# A nanobody against a DUF559 domain-containing protein

The surface covered by this nanobody lay mainly on two helical stretches of its target, a DUF559 domain-containing protein from Sphingomonadales. One stretch came near the start of the chain and the other much later, and together they presented a largely hydrophobic patch with a few polar side chains.

Target sequence: MTLPEVLLWQLLKSRPTGLKFRKQHPIGDLVADFYCDATKTVIEVDGVVHDLGTQPESDLKRDTVLRARGYRVVRIPAVEVLRDPTAMVEAILAACHSAPPPSALRAATSPGGGGS

Starting nanobody (VHH, 126 residues): QVQLVESGGGLVQPGGSLRLSCAASGSSPDIIVTGWYRQAPGKQRELVAHIFTLGLTYYADSVKGRFTISRDNAKNTVYLQMNSLKPEDTAVYYCNEAEINENAASSSDLLLPKSWGQGTQVTVSS

Residues were numbered sequentially along each chain, without an antibody numbering scheme. All structures were predicted, and every verdict on binding came from scoring those models, with nothing measured.

In the starting model, the binder's CDR2 lay across target L3, V6, L7, Q10, L82 and P85, while CDR1 touched target L82. CDR3 reached target P4, V48, A78, V79 and L82, and its E102 formed a salt bridge with target R83. At each step a script made one or two substitutions in the baseline, the best design so far, and the variant was compared with that baseline.

## CDR3 and the aromatic residues of CDR2

The first step, A104L+A105L, gave a design that was inferior by the score. Binder A104 had rested against target V48, and A105 had grazed target V48 and V49. With the two leucines, the complex could not be modelled with confidence. The larger side chains may have crowded the loop, although the effect of each could not be separated.

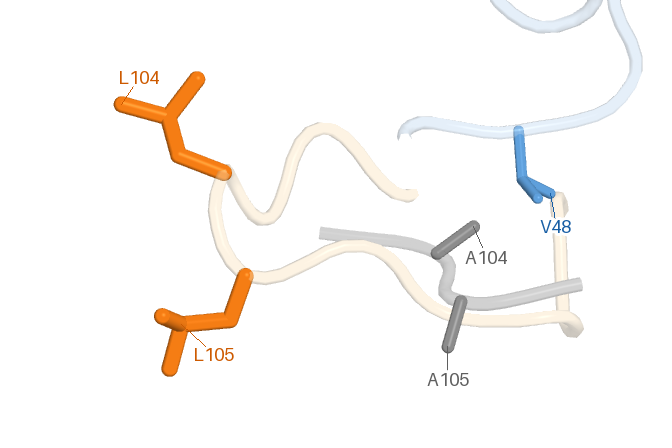
A104L+A105L near target V48, overlaid on the earlier design's pose, with old side chains in gray, new ones in orange and target residues in blue. Dashes in these pictures mark polar contacts in a single prediction; the text counts only contacts that most of the models share.

I100F scored as far inferior to the baseline. The binder's isoleucine had packed against target V79, L82 and R83, whereas the phenylalanine variant had no reliable placement. Both residues are hydrophobic, so the likely difficulty was fitting a broad, rigid ring where a smaller aliphatic group had been.

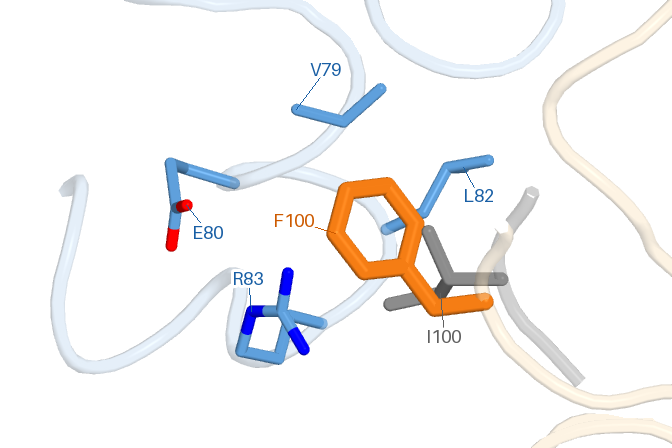
I100F overlaid on the earlier design's pose, with target V79, E80, L82 and R83.

At the same position, I100D was also far inferior by the score, and it left the binding mode uncertain. An aspartate might seem a natural partner for target R83, but the isoleucine had also covered target V79 and L82. A short, charged side chain probably made a poor replacement against those nonpolar neighbours.

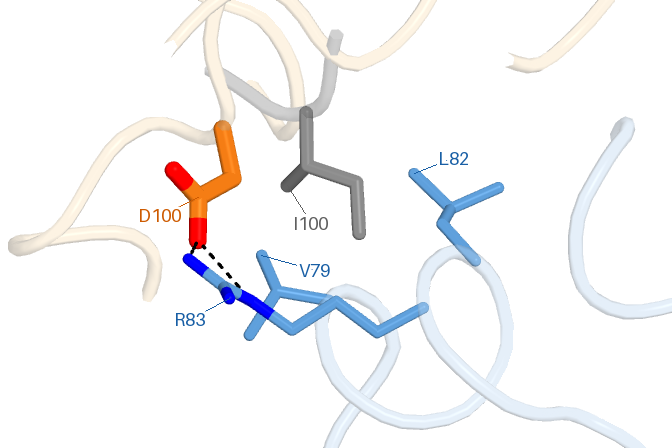
I100D beside target V79, L82 and R83.

The score placed F52L+A104V far below the baseline. Binder F52 had spanned target L3, L7 and L82, linking the two helical stretches, and A104 had touched target V48. No dependable pose emerged for the variant. Loss of the ring, added bulk at position 104, or both could have been responsible.

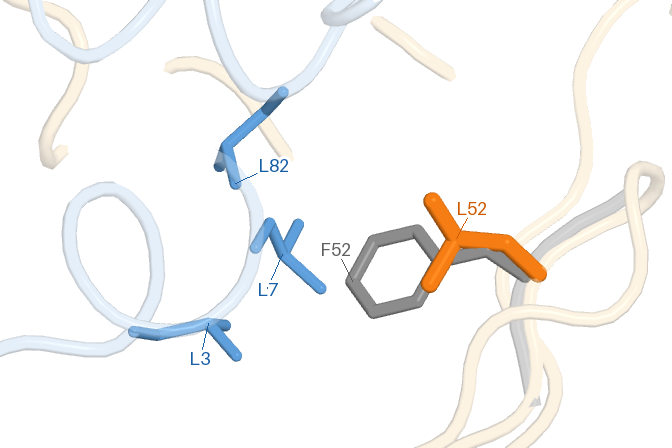
F52L, from F52L+A104V, overlaid on the earlier design's pose beside target L3, L7 and L82.

I100L+S106G proved superior by the score and became the baseline. Binder L100 kept the isoleucine's contacts with target V79, L82 and R83. Binder S106 had only brushed target V48, and the glycine made no lasting contact. Elsewhere in CDR3, L110 gained packing against target V79. Leucine's different branching or glycine's backbone freedom may have let the loop settle more closely, but neither substitution was tested alone.

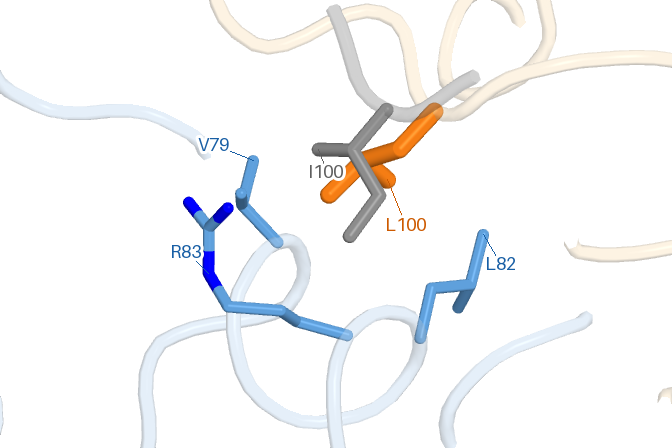
I100L, from I100L+S106G, with target V79, L82 and R83.

Made on this new baseline, Y58W was far inferior by the score. The binder's tyrosine had lain against target L3 and V6, and with tryptophan the prediction gave no trustworthy arrangement of the two proteins. Aromatic character alone was evidently insufficient, perhaps because the wider indole did not fit against this helix.

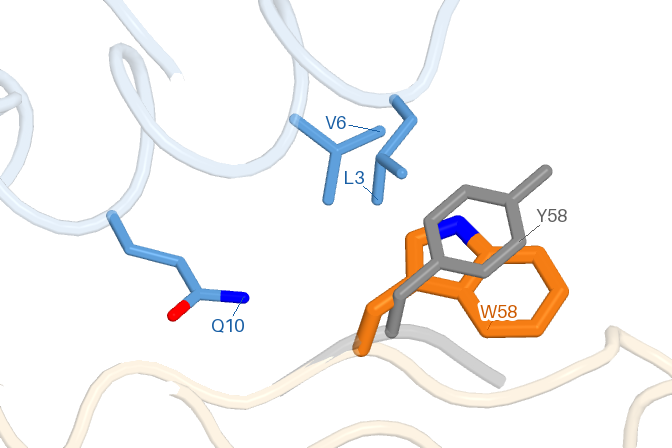
Y58W with target L3, V6 and Q10.

The next step, S107Q, likewise scored as far inferior. Binder S107 had sat against target T2, near the beginning of the chain, and the glutamine variant could not be placed reliably. Because both side chains are polar and uncharged, glutamine's greater length was a plausible cause.

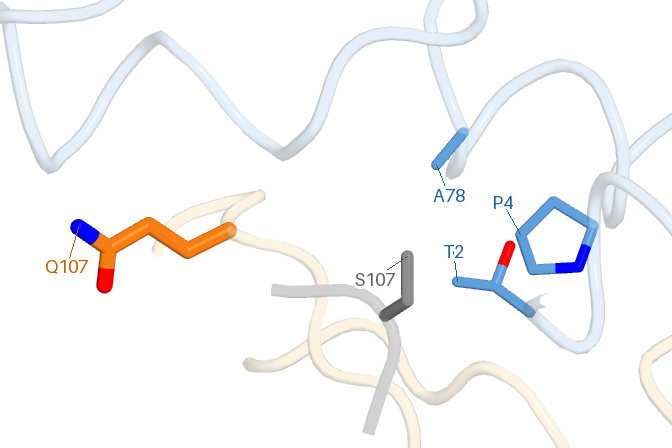
S107Q overlaid on the earlier design's pose, with target T2, P4 and A78.

A104I yielded a design far inferior by the score. In this baseline, binder A104 made only glancing contact with target V48, yet replacing it was enough to leave the pose in doubt. All three variants with a larger residue here had fared poorly, and this one isolated the position. The pattern suggested that the loop needed a small residue, whether for clearance or for its own conformation.

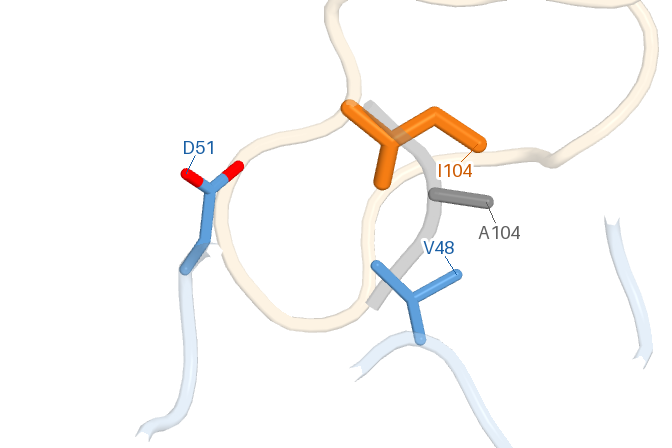
A104I overlaid on the earlier design's pose, near target V48 and D51.

## Contacts along the two helices

By the score, F52M was far inferior to the baseline. Binder F52 had met target L3, L7 and L82, whereas methionine gave no well-defined complex. Methionine is hydrophobic and fairly large, but its flexible chain may have been unable to reproduce the flat surface that the ring offered to three leucines at once.

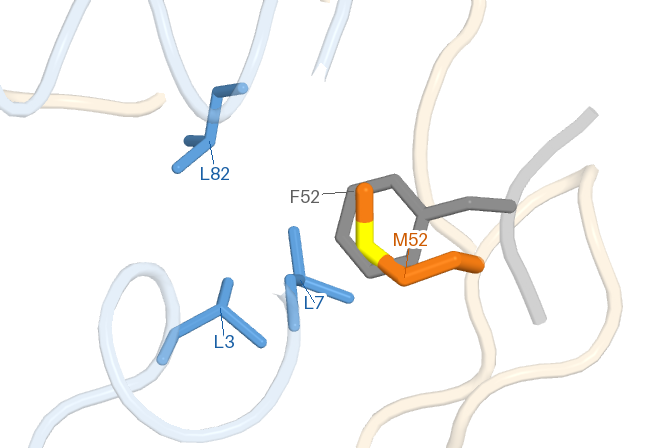
F52M among target L3, L7 and L82.

L54N left the score essentially unchanged, and the baseline was retained. Binder L54 had packed against target P85, which the asparagine only just reached. Since weakening this contact cost so little, the leucine had probably contributed little to the predicted binding.

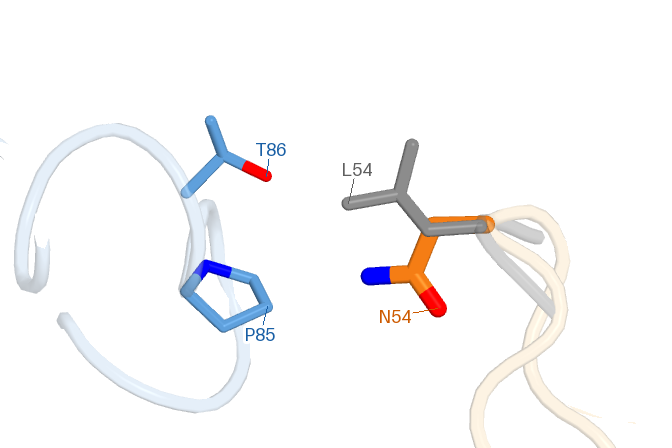
L54N near target P85 and T86.

The pair I32R+L100A came out far inferior by the score. Binder I32, in CDR1, had contacted target L82, and L100 had covered target V79, L82 and R83. The variant lacked a credible pose. One substitution brought a positive charge to a nonpolar contact and the other removed most of a packing side chain, so either could have done the damage.

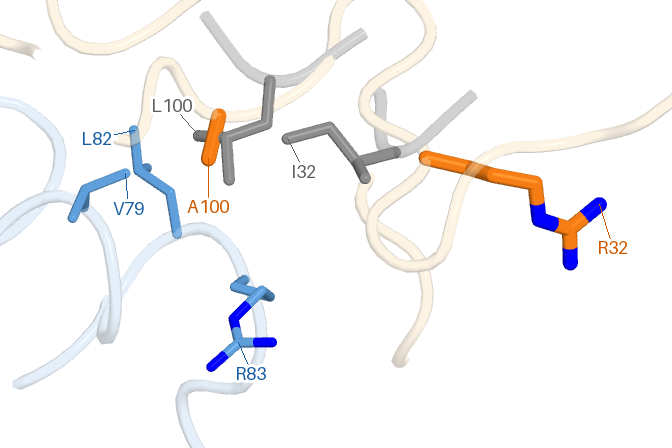
I32R+L100A with target V79, L82 and R83.

Scoring showed L111V to be far inferior. Binder L111 had made only light contact with target L3 and L82, but the shorter, beta-branched valine left the complex unresolved. Such slight contacts did not explain so large a loss. The leucine may have helped to hold CDR3 in shape.

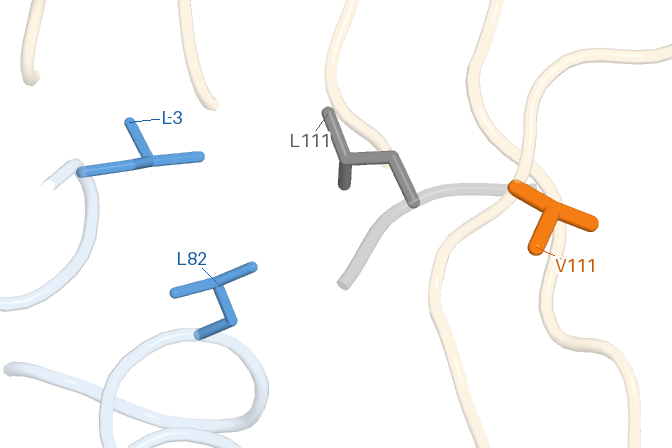
L111V overlaid on the earlier design's pose, beside target L3 and L82.

S107D was about level with the baseline by the score and was not carried forward. In place of the serine's contact with target T2, the aspartate formed a hydrogen bond to the backbone of target V48. Meanwhile, binder L110 lost its packing against target A78, so gains and losses may have cancelled. Taken with S107Q, this suggested that the position accommodated a short polar side chain more readily than a long one.

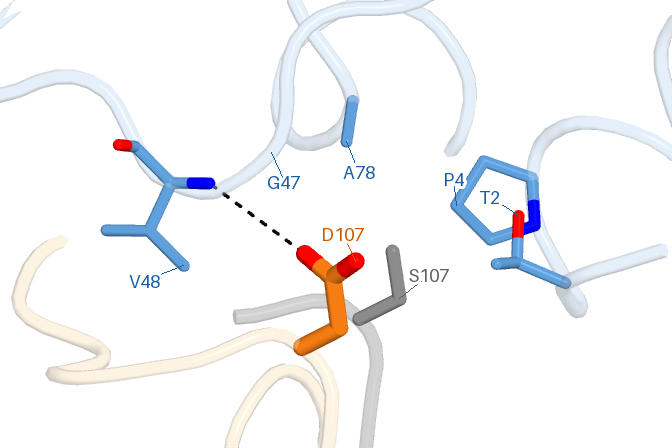
S107D with target T2, P4, G47, V48 and A78.

With L111E, the design was far inferior by the score. Glutamate replaced the binder leucine that had skimmed target L3 and L82, and no convincing pose remained. A charge would be expected to sit badly beside two leucines. Nonpolar valine had also fared poorly, however, so the shape of leucine probably mattered as well as its hydrophobicity.

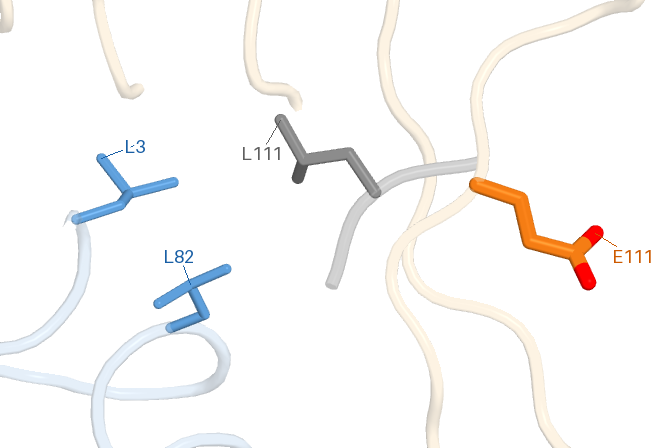
L111E overlaid on the earlier design's pose, beside target L3 and L82.

F52T was inferior by the score. The binder's threonine still packed against target L7 but lacked the ring's contacts with target L3 and L82, consistent with a side chain too short to bridge the helices. The contacts did not reveal why threonine kept a pose, and lost less, when the more conservative methionine had not.

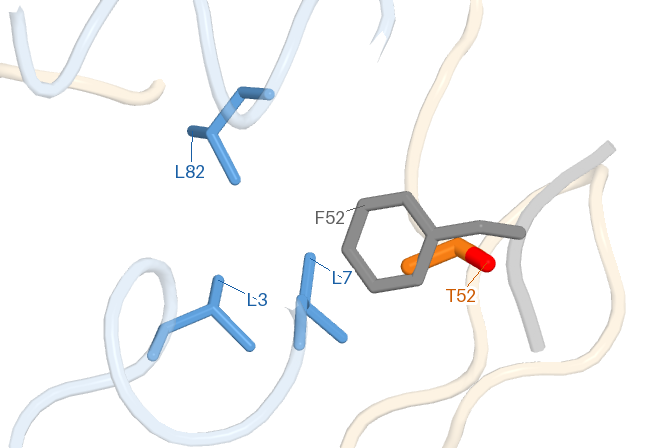
F52T with target L3, L7 and L82.

L100Q scored as far inferior to the baseline. Binder L100 had packed against target V79, L82 and R83, and the glutamine variant could not be positioned with any certainty. Glutamine is close to leucine in size but ends in a polar amide. Together with the earlier substitutions here, this pointed to a site that favored a medium-sized aliphatic side chain.

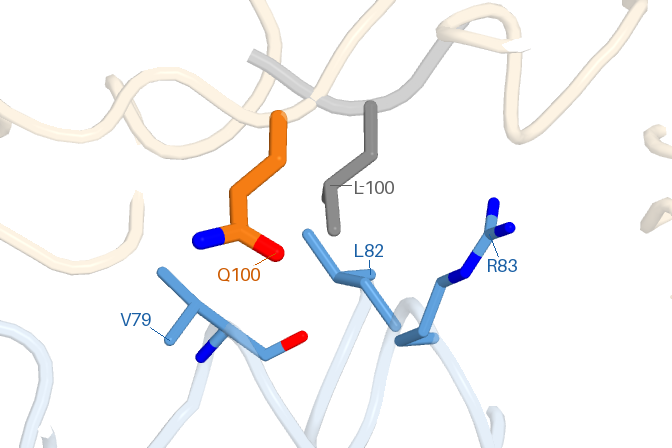
L100Q beside target V79, L82 and R83.

## The CDR2 residues beside target P85

The step L54Y was far superior by the score, and the variant became the baseline. Binder L54 had packed only against target P85. The tyrosine kept that contact, added packing against target L82 and formed a hydrogen bond to the backbone of the same residue. Its ring and hydroxyl probably supplied a useful combination of surface and reach, which neither leucine nor the short, polar asparagine could offer.

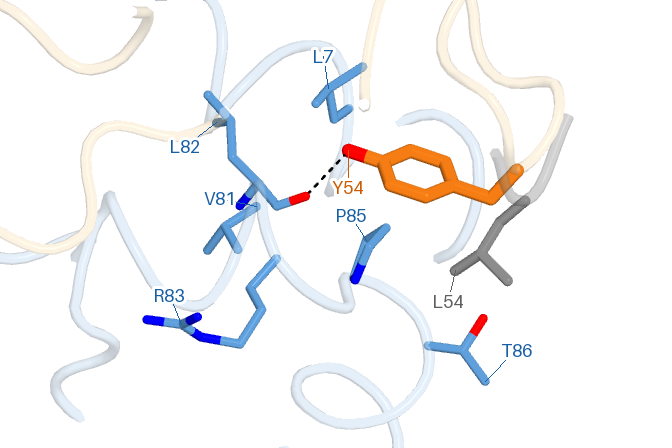
L54Y with target L7, V81, L82, R83, P85 and T86.

On that baseline, L56K turned out inferior by the score. Binder L56 had been nestled among target L7, Q10, L11 and P85, and the lysine retained only the contact with L11. Its charged tip probably favored solvent, drawing the side chain away from a mostly nonpolar site that the branched leucine had filled.

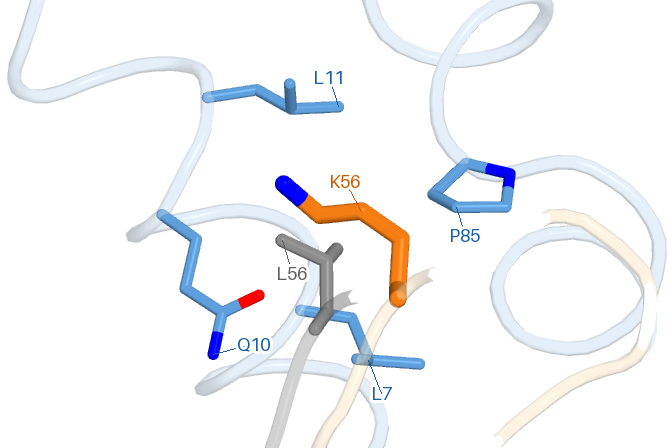
L56K with target L7, Q10, L11 and P85.

## The interface as a whole

The best design overall carried L54Y+I100L+S106G. It was far superior to the starting nanobody by the score, although its predicted interface was only moderately confident.

Final nanobody: QVQLVESGGGLVQPGGSLRLSCAASGSSPDIIVTGWYRQAPGKQRELVAHIFTYGLTYYADSVKGRFTISRDNAKNTVYLQMNSLKPEDTAVYYCNEAELNENAAGSSDLLLPKSWGQGTQVTVSS

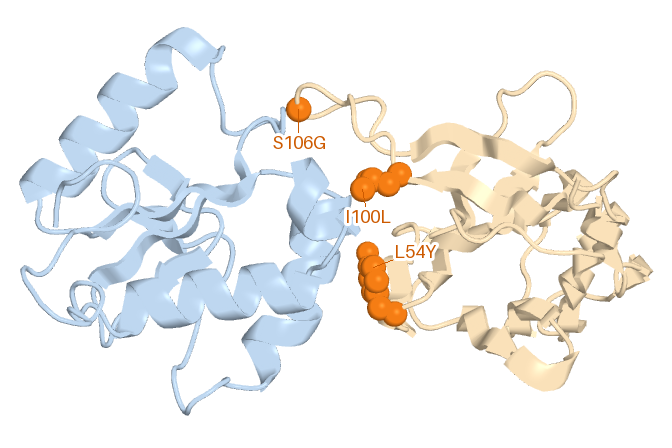
The whole final complex, with the target in pale blue, the binder in pale orange and the side chains that differ from the start as orange spheres.

The predictions favored a binder that covered both target helices with closely fitted hydrophobic side chains, especially around target L82. In CDR2, that meant the F52 ring across target L3, L7 and L82, Y58 against target L3 and V6, and L56 among target L7, Q10, L11 and P85. At binder position 54 they favored tyrosine, which both packed on the target and hydrogen-bonded to its backbone.

In CDR3, the models preferred a medium-sized aliphatic residue at position 100, against target V79, L82 and R83. Leucine there, paired with G106, scored best. Binder L111 lay against target L82 and tolerated neither replacement tried, while position 104 did best as alanine and position 107 as a short polar residue. Three other features of the modelled interface were never tested by substitution: binder L110 against target P4, A78, V79 and L82, the backbone hydrogen bond from binder T57 to target Q10, and the salt bridge between binder E102 and target R83.

The predictions argued against charged residues at binder positions 56, 100 and 111, against removing the ring at position 52, and against extra bulk at positions 58, 100 and 104 or a long side chain at 107. Added size was favored at position 54, where it came with new packing and a hydrogen bond while the existing contact was preserved.